# Mutating a nanobody against a YbaB/EbfC family protein

The target was a YbaB/EbfC DNA-binding family protein from Micromonosporaceae.

Target sequence: MSDSPEDLLRSFELQAREQAERAQLLSARLERHSATVESGDGAVRVTVDSTGGLAALRFGAAAQRLGYERLAELVLQTSQQAQARLAASMGEVVSDLYGDDSDTARFISQTYTERFPTVEPDEGGERR

Starting nanobody, numbered sequentially along the chain: QVQLVESGGGVVQTGDSLMLSCTVSGHTLSTYEAGWFRQTPRKQREFVAAINRSGSATIYGNSVKGRFTVSRDNAKNMVYLRMNSLKPEDTAVYFCAVGRGFMVFPEIFGPGAYWGQGTQVTVSS

Backbone model:
């Protein structure tokens, strides 16, 4: 890489600046990141924000056929699916910026997967 | 209210090892990701290390990778930073932090991030 002490110091400074810029870009993309999932009939549509929190909830016409208990179950299931999708898509954002094998990508992927584990799909089957 | 208190700082010689501890009170540590940051008078706050809630994943800043180890003991509500092969460049105030965001990026800390008061580490040549 470098042959002199001055070149080595310059290399460290450039690496530190690049790392900071990459982190800021990642931070901005992650803060704006969200995930949206619809249930099989379109009865429930959920959007979660970058924290996994509920950002939007909509009911489609199919929801009219459901009782309160079933609708509540479907909202919870759809929300969990949205959170799992958020975790997977966060991994993609990090991989785009850092590559699949980076320590940063690995850490963020493991952290989100730990917080939002993959759930089994319902009869409509989607992701896993 | 969550409170963090760092301890274990001090004055050491180049090449020495030191272990910092962070005691978390007011809430259960296991619900938080944790990390360490450091600040010198001449530089902005620098990321040092982070650890996820279970302790299964860790990450380090490039300047400390291979020399420092972050760990946690959720049963004791403690976060640790073992610092080996210390250099004068490691001289700083070290802060413990906990949060529910990405600890490797301080600007992504969500609501509820908590910081300690800091402990001074000074490494003499």
């Amino acid at each position: 890489m470098s042959d002199s002490p001055e070149d080595l110091l310059r290399s460290f400074e450039l690496q530190a600046r690049e790392q900071a810029e990459r982190a800021q870009l990642l931070s901005a993309r992650l803060e704006r990141h969200s995930a949206t999932v619809e249930s099989g009939d379109g009865a429930v549509r959920v959007t979660v924000d970058s924290t996994g929190g509920l950002a939007a909830l909509r009911f489609g016409a199919a929801a009219q056929r459901l009782g309160y208990e079933r609708l509540a179950e479907l909202v919870l299931q759809t929300s969990q699916q949205a959170q799992a999708r958020l975790a997977a898509s966060m991994g993609e954002v990090v991989s785009d910026l850092y590559g699949d094998d980076s320590d940063t990508a690995r850490f963020i992927s493991q952290t989100y997967t730990e917080r939002f584990p993959t759930v089994e799909p319902d009869e409509g089957g989607e992701r896993r | 209210q969550v409170q963090l208190v760092e301890s274990g700082g001090g004055v050491v010689q180049t090449g020495d090892s030191l272990m910092l501890s962070c005691t978390v009170s007011g809430h259960t540590l296991s619900t938080y990701e944790a990390g360490w940051f450091r600040q010198t008078p001449r530089k902005q706050r620098e990321f040092v290390a982070a650890i996820n809630r279970s302790g299964s994943a860790t990450i380090y800043g490039n300047s400390v990778k291979g020399r420092f180890t972050v760990s946690r003991d959720n049963a004791k509500n403690m976060v640790y930073l073992r610092m080996n092969s210390l250099k004068p460049e490691d001289t700083a105030v070290y802060f413990c932090a906990v949060g529910r965001g990405f600890m490797v990026f301080p600007e992504i800390f969500g609501p509820g991030a908590y910081w300690g008061q800091g402990t001074q580490v000074t490494v003499s040549s």

All structures and binding effects described here were computed, not measured.

## 1. Thr58Ala and Phe105Tyr

The first variant combined Thr58Ala in the nanobody's CDR2 loop with Phe105Tyr in CDR3. Neither original residue had known contacts, because the starting design, the first parent, could not be placed reliably on the target. Predicted affinity was lower. The variant also lacked a reliable pose and was discarded.

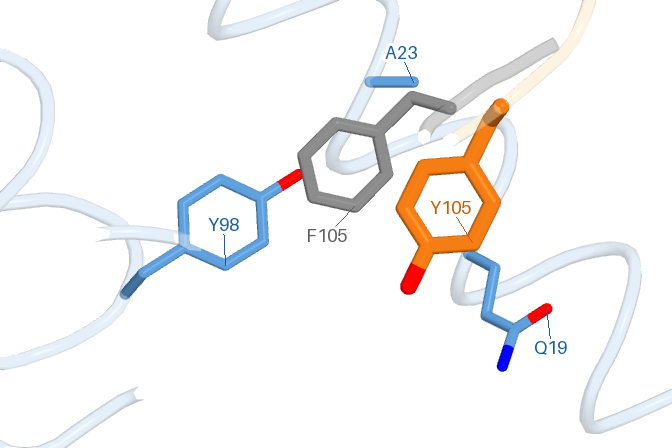
Phe105Tyr near target Gln19, Ala23 and Tyr98, with the parent overlaid on the variant's pose (old side chain gray, new orange, target residues blue). Only one of the repeated predictions is pictured each time, with dashes for its possible hydrogen bonds; the discussion ignores those that don't recur across predictions.

## 2. Asn52Asp and Thr58Phe

Asn52Asp added a negative charge to CDR2 and Thr58Phe an aromatic ring, both at positions without established contacts. The modelled interaction became weaker. No dependable binding mode emerged to explain why, and the parent was kept.

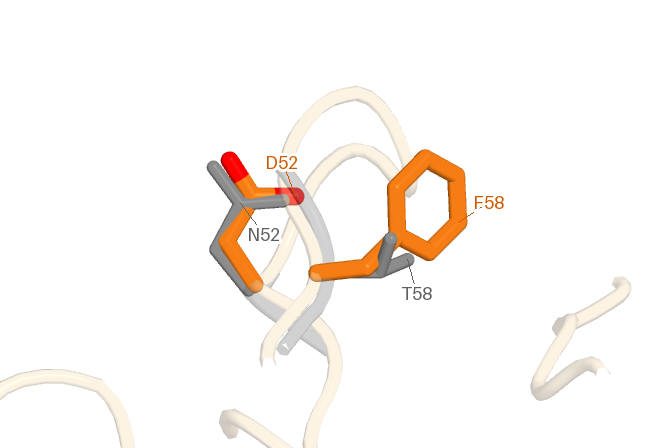
Asn52Asp and Thr58Phe, with the parent overlaid on the variant's pose and no target residue near enough to draw.

## 3. Ser54Gly and Phe105Leu

Ser54Gly removed a CDR2 hydroxyl, and Phe105Leu made a CDR3 side chain aliphatic. Neither old residue had a defined partner. Predicted affinity was essentially unchanged. Gly54 grazed target Glu114 and Leu105 packed against target Ala23 and Leu26, but these contacts brought no evident benefit, so the parent stayed.

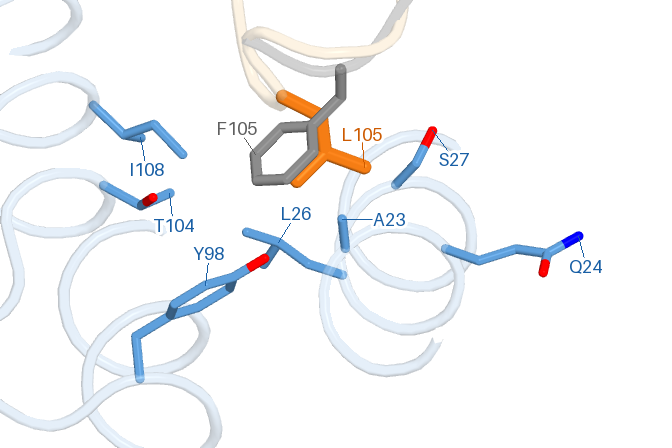
Phe105Leu among target Ala23, Gln24, Leu26, Ser27 and Tyr98.

## 4. Glu33Arg and Phe102Trp

Glu33Arg reversed a charge in CDR1, while Phe102Trp enlarged a ring in CDR3. The original contacts were again unknown. The pair was computed to be unfavorable and was dropped. Its placement remained too uncertain to suggest a cause.

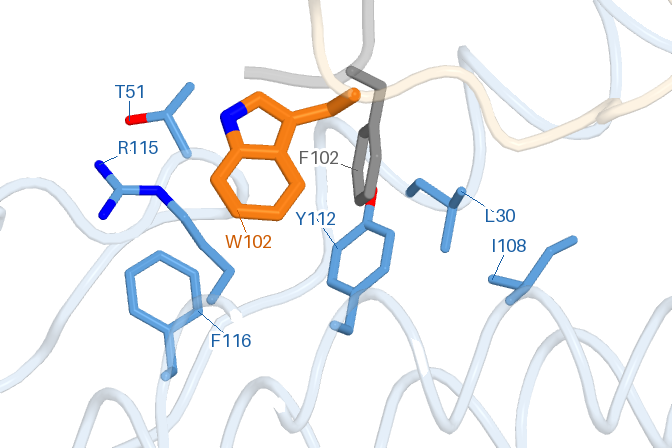
Phe102Trp near target Leu30, Ile108, Tyr112 and Arg115.

## 5. Arg100Trp and Phe102Val

Two CDR3 residues with no assigned contacts were changed by Arg100Trp and Phe102Val. This variant was a poorer predicted binder. Exchanging a charge for a large ring and shrinking a nearby side chain yielded no credible pose, and the parent was retained.

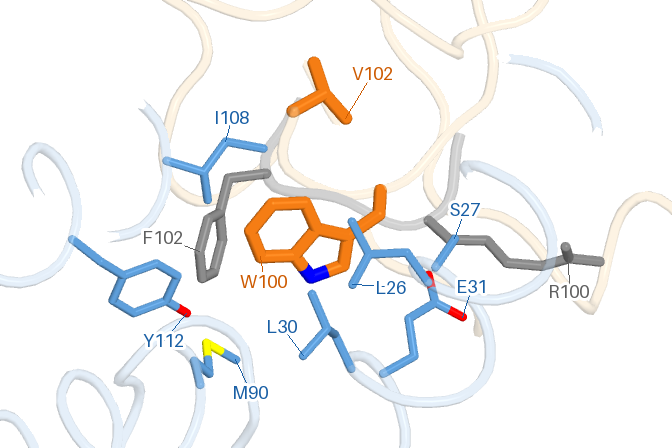
Arg100Trp and Phe102Val near target Leu26, Leu30, Glu31 and Tyr112, with the parent overlaid on the variant's pose.

## 6. Ala50Trp and Asn52Lys

Ala50Trp and Asn52Lys introduced bulk and a positive charge into CDR2, whose partners were still undefined. The predicted effect was negative. With neither design securely placed, the loss had no structural explanation, and both mutations were abandoned.

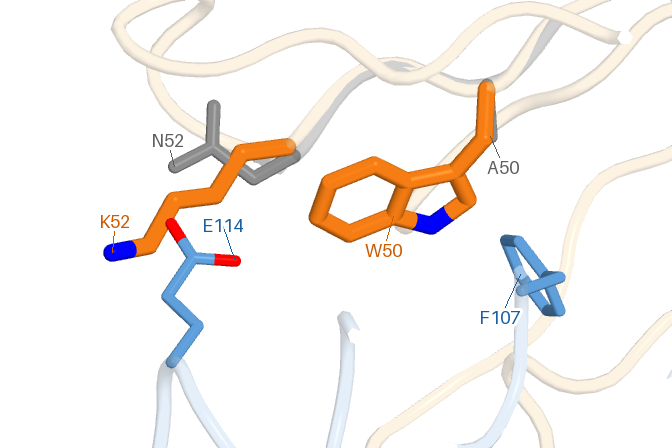
Ala50Trp and Asn52Lys near target Phe107 and Glu114, with the parent overlaid on the variant's pose.

## 7. Glu33Asp and Arg53Phe

Glu33Asp shortened an acidic CDR1 side chain, and Arg53Phe replaced a CDR2 charge with an aromatic ring. Neither old residue had identifiable contacts. Predicted affinity was much higher, and this variant became the parent.

The nanobody now adopted a defined pose. Asp33 formed a salt bridge with target Arg115, while Phe53 packed against target Thr111, Glu114 and Arg115. The ring probably suited the nonpolar portions of these side chains, and removing Arg53 may have relieved repulsion from target Arg115. The two mutations' contributions could not be separated.

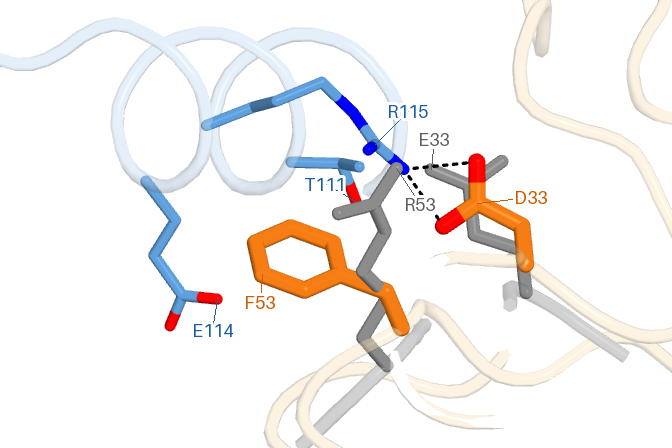
Glu33Asp and Arg53Phe beside target Thr111, Glu114 and Arg115.

## 8. Thr58Val and Phe102Ile

Thr58Val altered a residue that only brushed target Phe107, and Phe102Ile one that lightly touched target Ile108 and Tyr112. The predicted effect was neutral, leaving the parent in place. Val58 kept the same marginal contact, while Ile102 packed against target Leu30. Both positions apparently tolerated branched hydrophobic side chains.

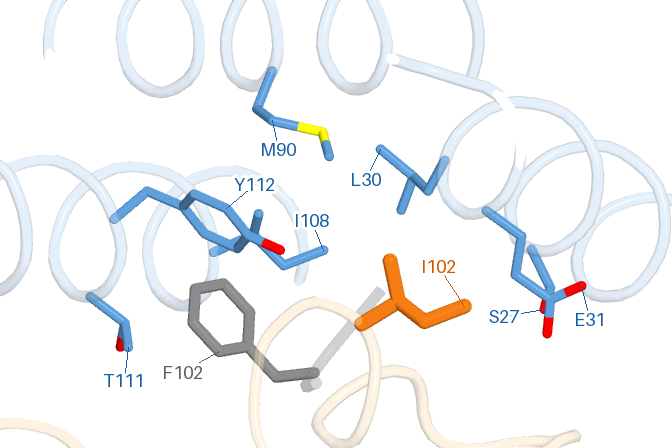
Phe102Ile among target Leu30, Glu31, Ile108 and Tyr112.

## 9. Asn52Leu and Ala57Ser

Asn52Leu and Ala57Ser both lay in CDR2. Asn52 had packed against target Phe107 and Thr111 and hydrogen-bonded to the latter, and Ala57 had also rested on target Phe107. The modelled interaction became far weaker, and the variant was rejected.

No reliable pose survived. Leucine could not supply the side-chain hydrogen bond, and serine brought a hydroxyl to a hydrophobic contact. Either change might have been responsible.

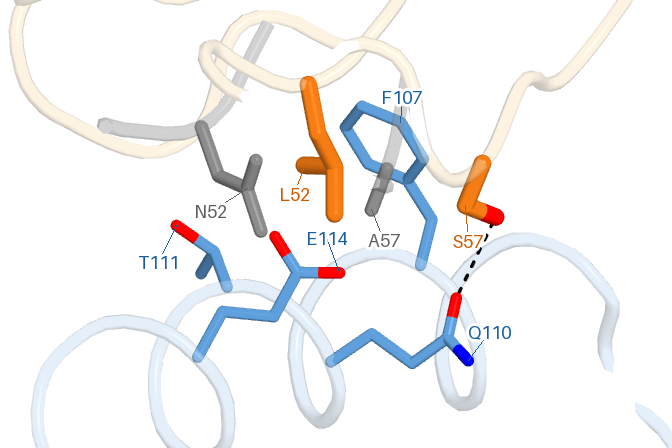
Asn52Leu and Ala57Ser near target Phe107, Gln110, Thr111 and Glu114.

## 10. Phe53Asp and Phe105Ser

Phe53Asp removed the ring lying on target Thr111, Glu114 and Arg115, and Phe105Ser removed one that skimmed target Thr104 and Ile108. The combination was computed to be unfavorable and was not kept.

Asp53 made a salt bridge with target Arg115, and Ser105 grazed target Ala23 and Tyr98. Nanobody Ser56 and Ala57 gained contacts with target Gln110, but nanobody Thr31 lost its backbone hydrogen bond to target Arg115. The new polar interactions apparently could not repay that loss and the missing aromatic packing.

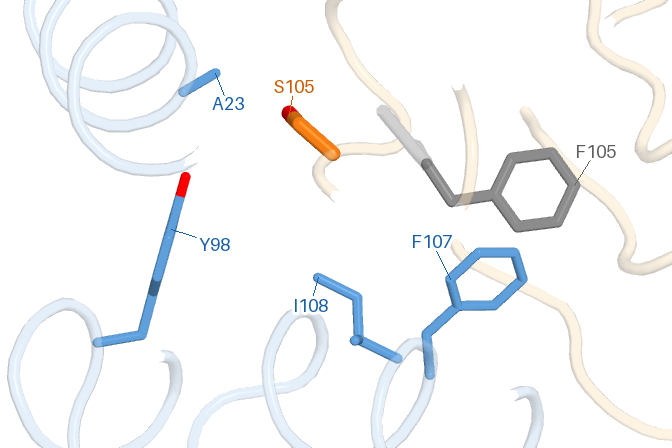
Phe105Ser near target Ala23, Tyr98, Phe107 and Ile108.

## 11. Phe53Gly and Phe102Thr

Phe53Gly deleted the side chain covering target Thr111, Glu114 and Arg115, while Phe102Thr shrank a residue in slight contact with target Ile108 and Tyr112. Predicted affinity was lower, so the parent stood.

Neither replacement touched the target consistently. Nanobody Ala57 reached target Gln110, but the Thr31 backbone bond to target Arg115 disappeared again. Its loss in both variants that replaced Phe53 suggested that the ring helped hold this region together.

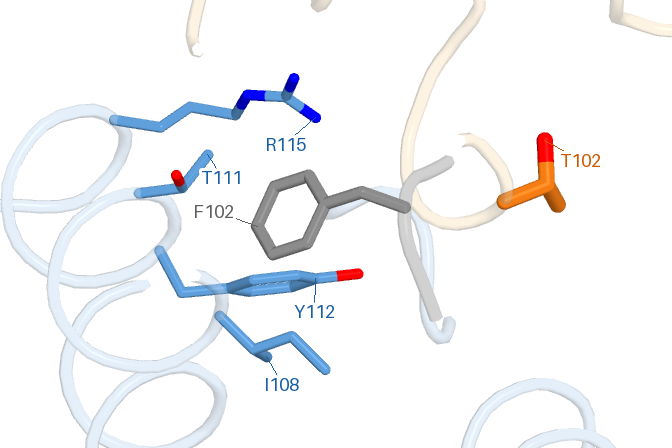
Phe102Thr near target Ile108, Thr111, Tyr112 and Arg115.

## 12. Ile51Met and Asn52Met

Ile51Met changed a CDR2 residue at the edge of target Phe107. Asn52Met replaced the amide that packed on this ring and hydrogen-bonded to target Thr111. The variant was a much poorer predicted binder and was set aside.

Met51 remained peripheral. Met52 packed against target Phe107, Gln110, Thr111 and Glu114, but without the hydrogen bond. Nanobody Phe105 gained target Leu26, whereas Phe53 lost its packing on target Thr111 and Ile59 its packing on target Thr104. Together with the Leu52 variant, this suggested that hydrophobic bulk was a poor substitute for the compact amide.

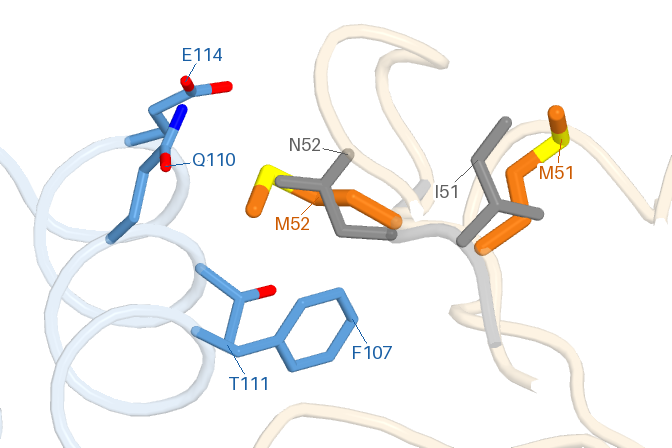
Ile51Met and Asn52Met beside target Phe107, Gln110, Thr111 and Glu114.

## 13. Phe105Ile and Ile108Leu

Phe105Ile and Ile108Leu reshaped two hydrophobic CDR3 residues. Phe105 had only brushed target Thr104 and Ile108, and the nanobody's own Ile108 had no stable contact. The modelled interaction grew stronger, making this variant the parent.

Ile105 packed against target Thr104 and Ile108, Leu108 against target Ala23 and Ser27, and nanobody Ala57 against target Gln110. Since both sites stayed hydrophobic, a closer fit to the target's helices was the likely advantage.

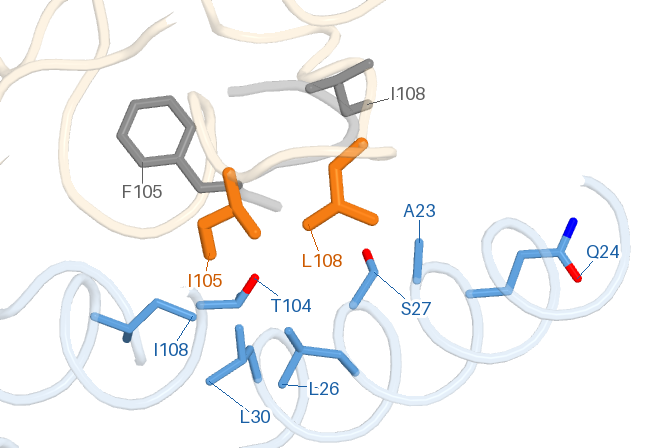
Phe105Ile and Ile108Leu among target Ala23, Ser27, Thr104 and Ile108.

## 14. Ile59Thr and Phe102Tyr

Ile59Thr made a CDR2 residue smaller and more polar where it lay against target Asp103, Thr104 and Phe107. Phe102Tyr added a hydroxyl to a ring that now contacted target Leu30, Glu31 and Ser50. Predicted affinity stayed about the same, and the parent was retained.

Thr59 kept only target Phe107, and Tyr102 only target Leu30. Nanobody Ala50 gained packing on target Phe107, while Ser56 lost a hydrogen bond to target Gln110. The preserved hydrophobic contacts may have mattered more than those lost.

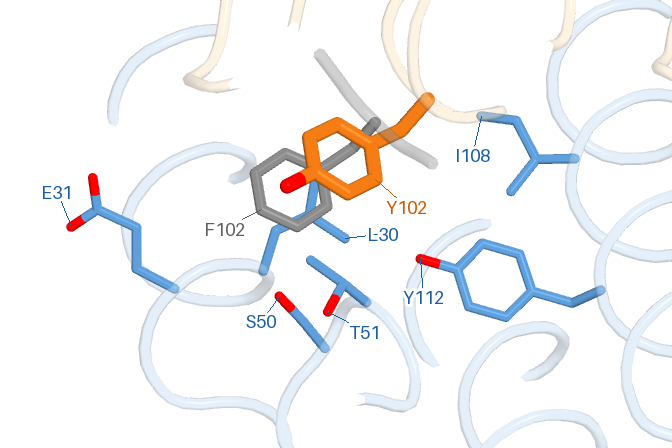
Phe102Tyr near target Leu30, Glu31 and Ser50.

## 15. Ala57Ile and Pro111Leu

Ala57Ile enlarged a CDR2 residue resting on target Phe107 and Gln110, and Pro111Leu replaced a CDR3 residue with no persistent contact. The predicted effect was positive, and the variant took over as parent.

Ile57 kept both partners and added target Arg106, while Leu111 packed against target Ala23 and Gln24. Nanobody Ala50 gained packing on target Phe107. Nanobody Glu107 packed against and hydrogen-bonded to target Thr104, which Ile59 released. The larger side chains probably covered more surface, and removing proline may have let CDR3 adjust.

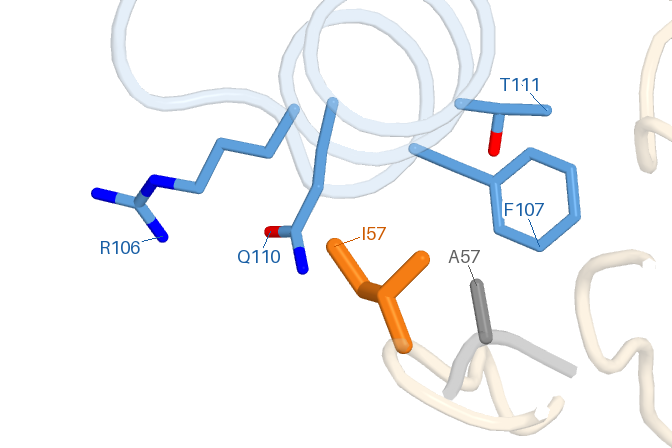
Ala57Ile beside target Arg106, Phe107, Gln110 and Thr111.

## 16. Ala50Trp and Ser56Gly

Ala50Trp placed a large ring where alanine had packed against target Phe107. Ser56Gly removed the side chain of a CDR2 residue hydrogen-bonded to target Gln110 and Glu114. Predicted affinity was far lower, and the parent was kept.

The variant had no dependable pose. Crowding by tryptophan would fit the unfavorable result of the earlier Trp50 variant, but lost hydrogen bonds or the flexibility of glycine could also have contributed.

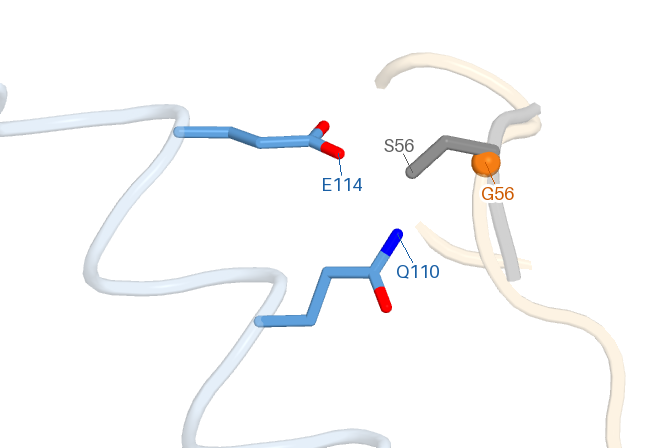
Ser56Gly near target Gln110 and Glu114, with the variant overlaid on the parent's pose.

## The resulting design and the target's preferences

Variant 15 was the best design, with a confidently modelled interface and much higher predicted affinity than the start. It carried Glu33Asp, Arg53Phe, Ala57Ile, Phe105Ile, Ile108Leu and Pro111Leu.

Final sequence: QVQLVESGGGVVQTGDSLMLSCTVSGHTLSTYDAGWFRQTPRKQREFVAAINFSGSITIYGNSVKGRFTVSRDNAKNMVYLRMNSLKPEDTAVYFCAVGRGFMVIPELFGLGAYWGQGTQVTVSS

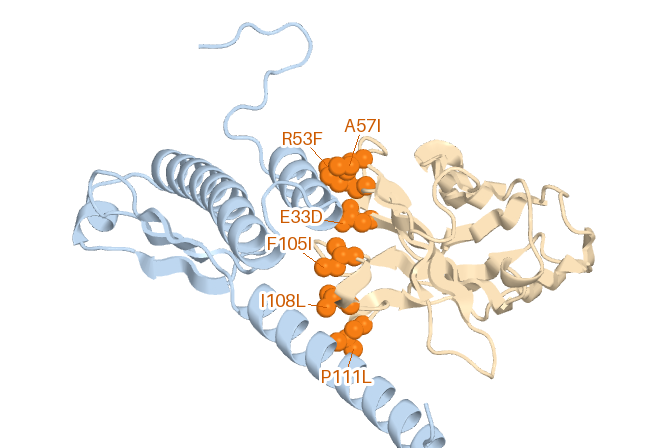
The final complex, with the target pale blue, the nanobody pale orange and the mutated side chains as orange spheres.

Because mutations came in pairs, preferences at single positions remained inferences. Along the target helix from Asp103 to Arg115, the predictions favored mixed chemistry. Nanobody Asp33 paired with target Arg115, with the Phe53 ring packed alongside. Nanobody Asn52, Ser54 and Ser56 supplied hydrogen bonds to the patch formed by target Gln110, Thr111 and Glu114. Target Phe107 was surrounded by nonpolar side chains, including a small Ala50 and a larger Ile57.

In CDR3, the predictions favored aliphatic residues: Ile105 against target Thr104, Phe107 and Ile108, and Leu108 and Leu111 against the helix bearing target Ala23. Nanobody position 102 accepted phenylalanine, isoleucine or tyrosine near target Leu30.

The changes to avoid, according to the predictions, were hydrophobic replacement of nanobody Asn52, removal of the Phe53 ring, and tryptophan at position 50, particularly together with loss of Ser56.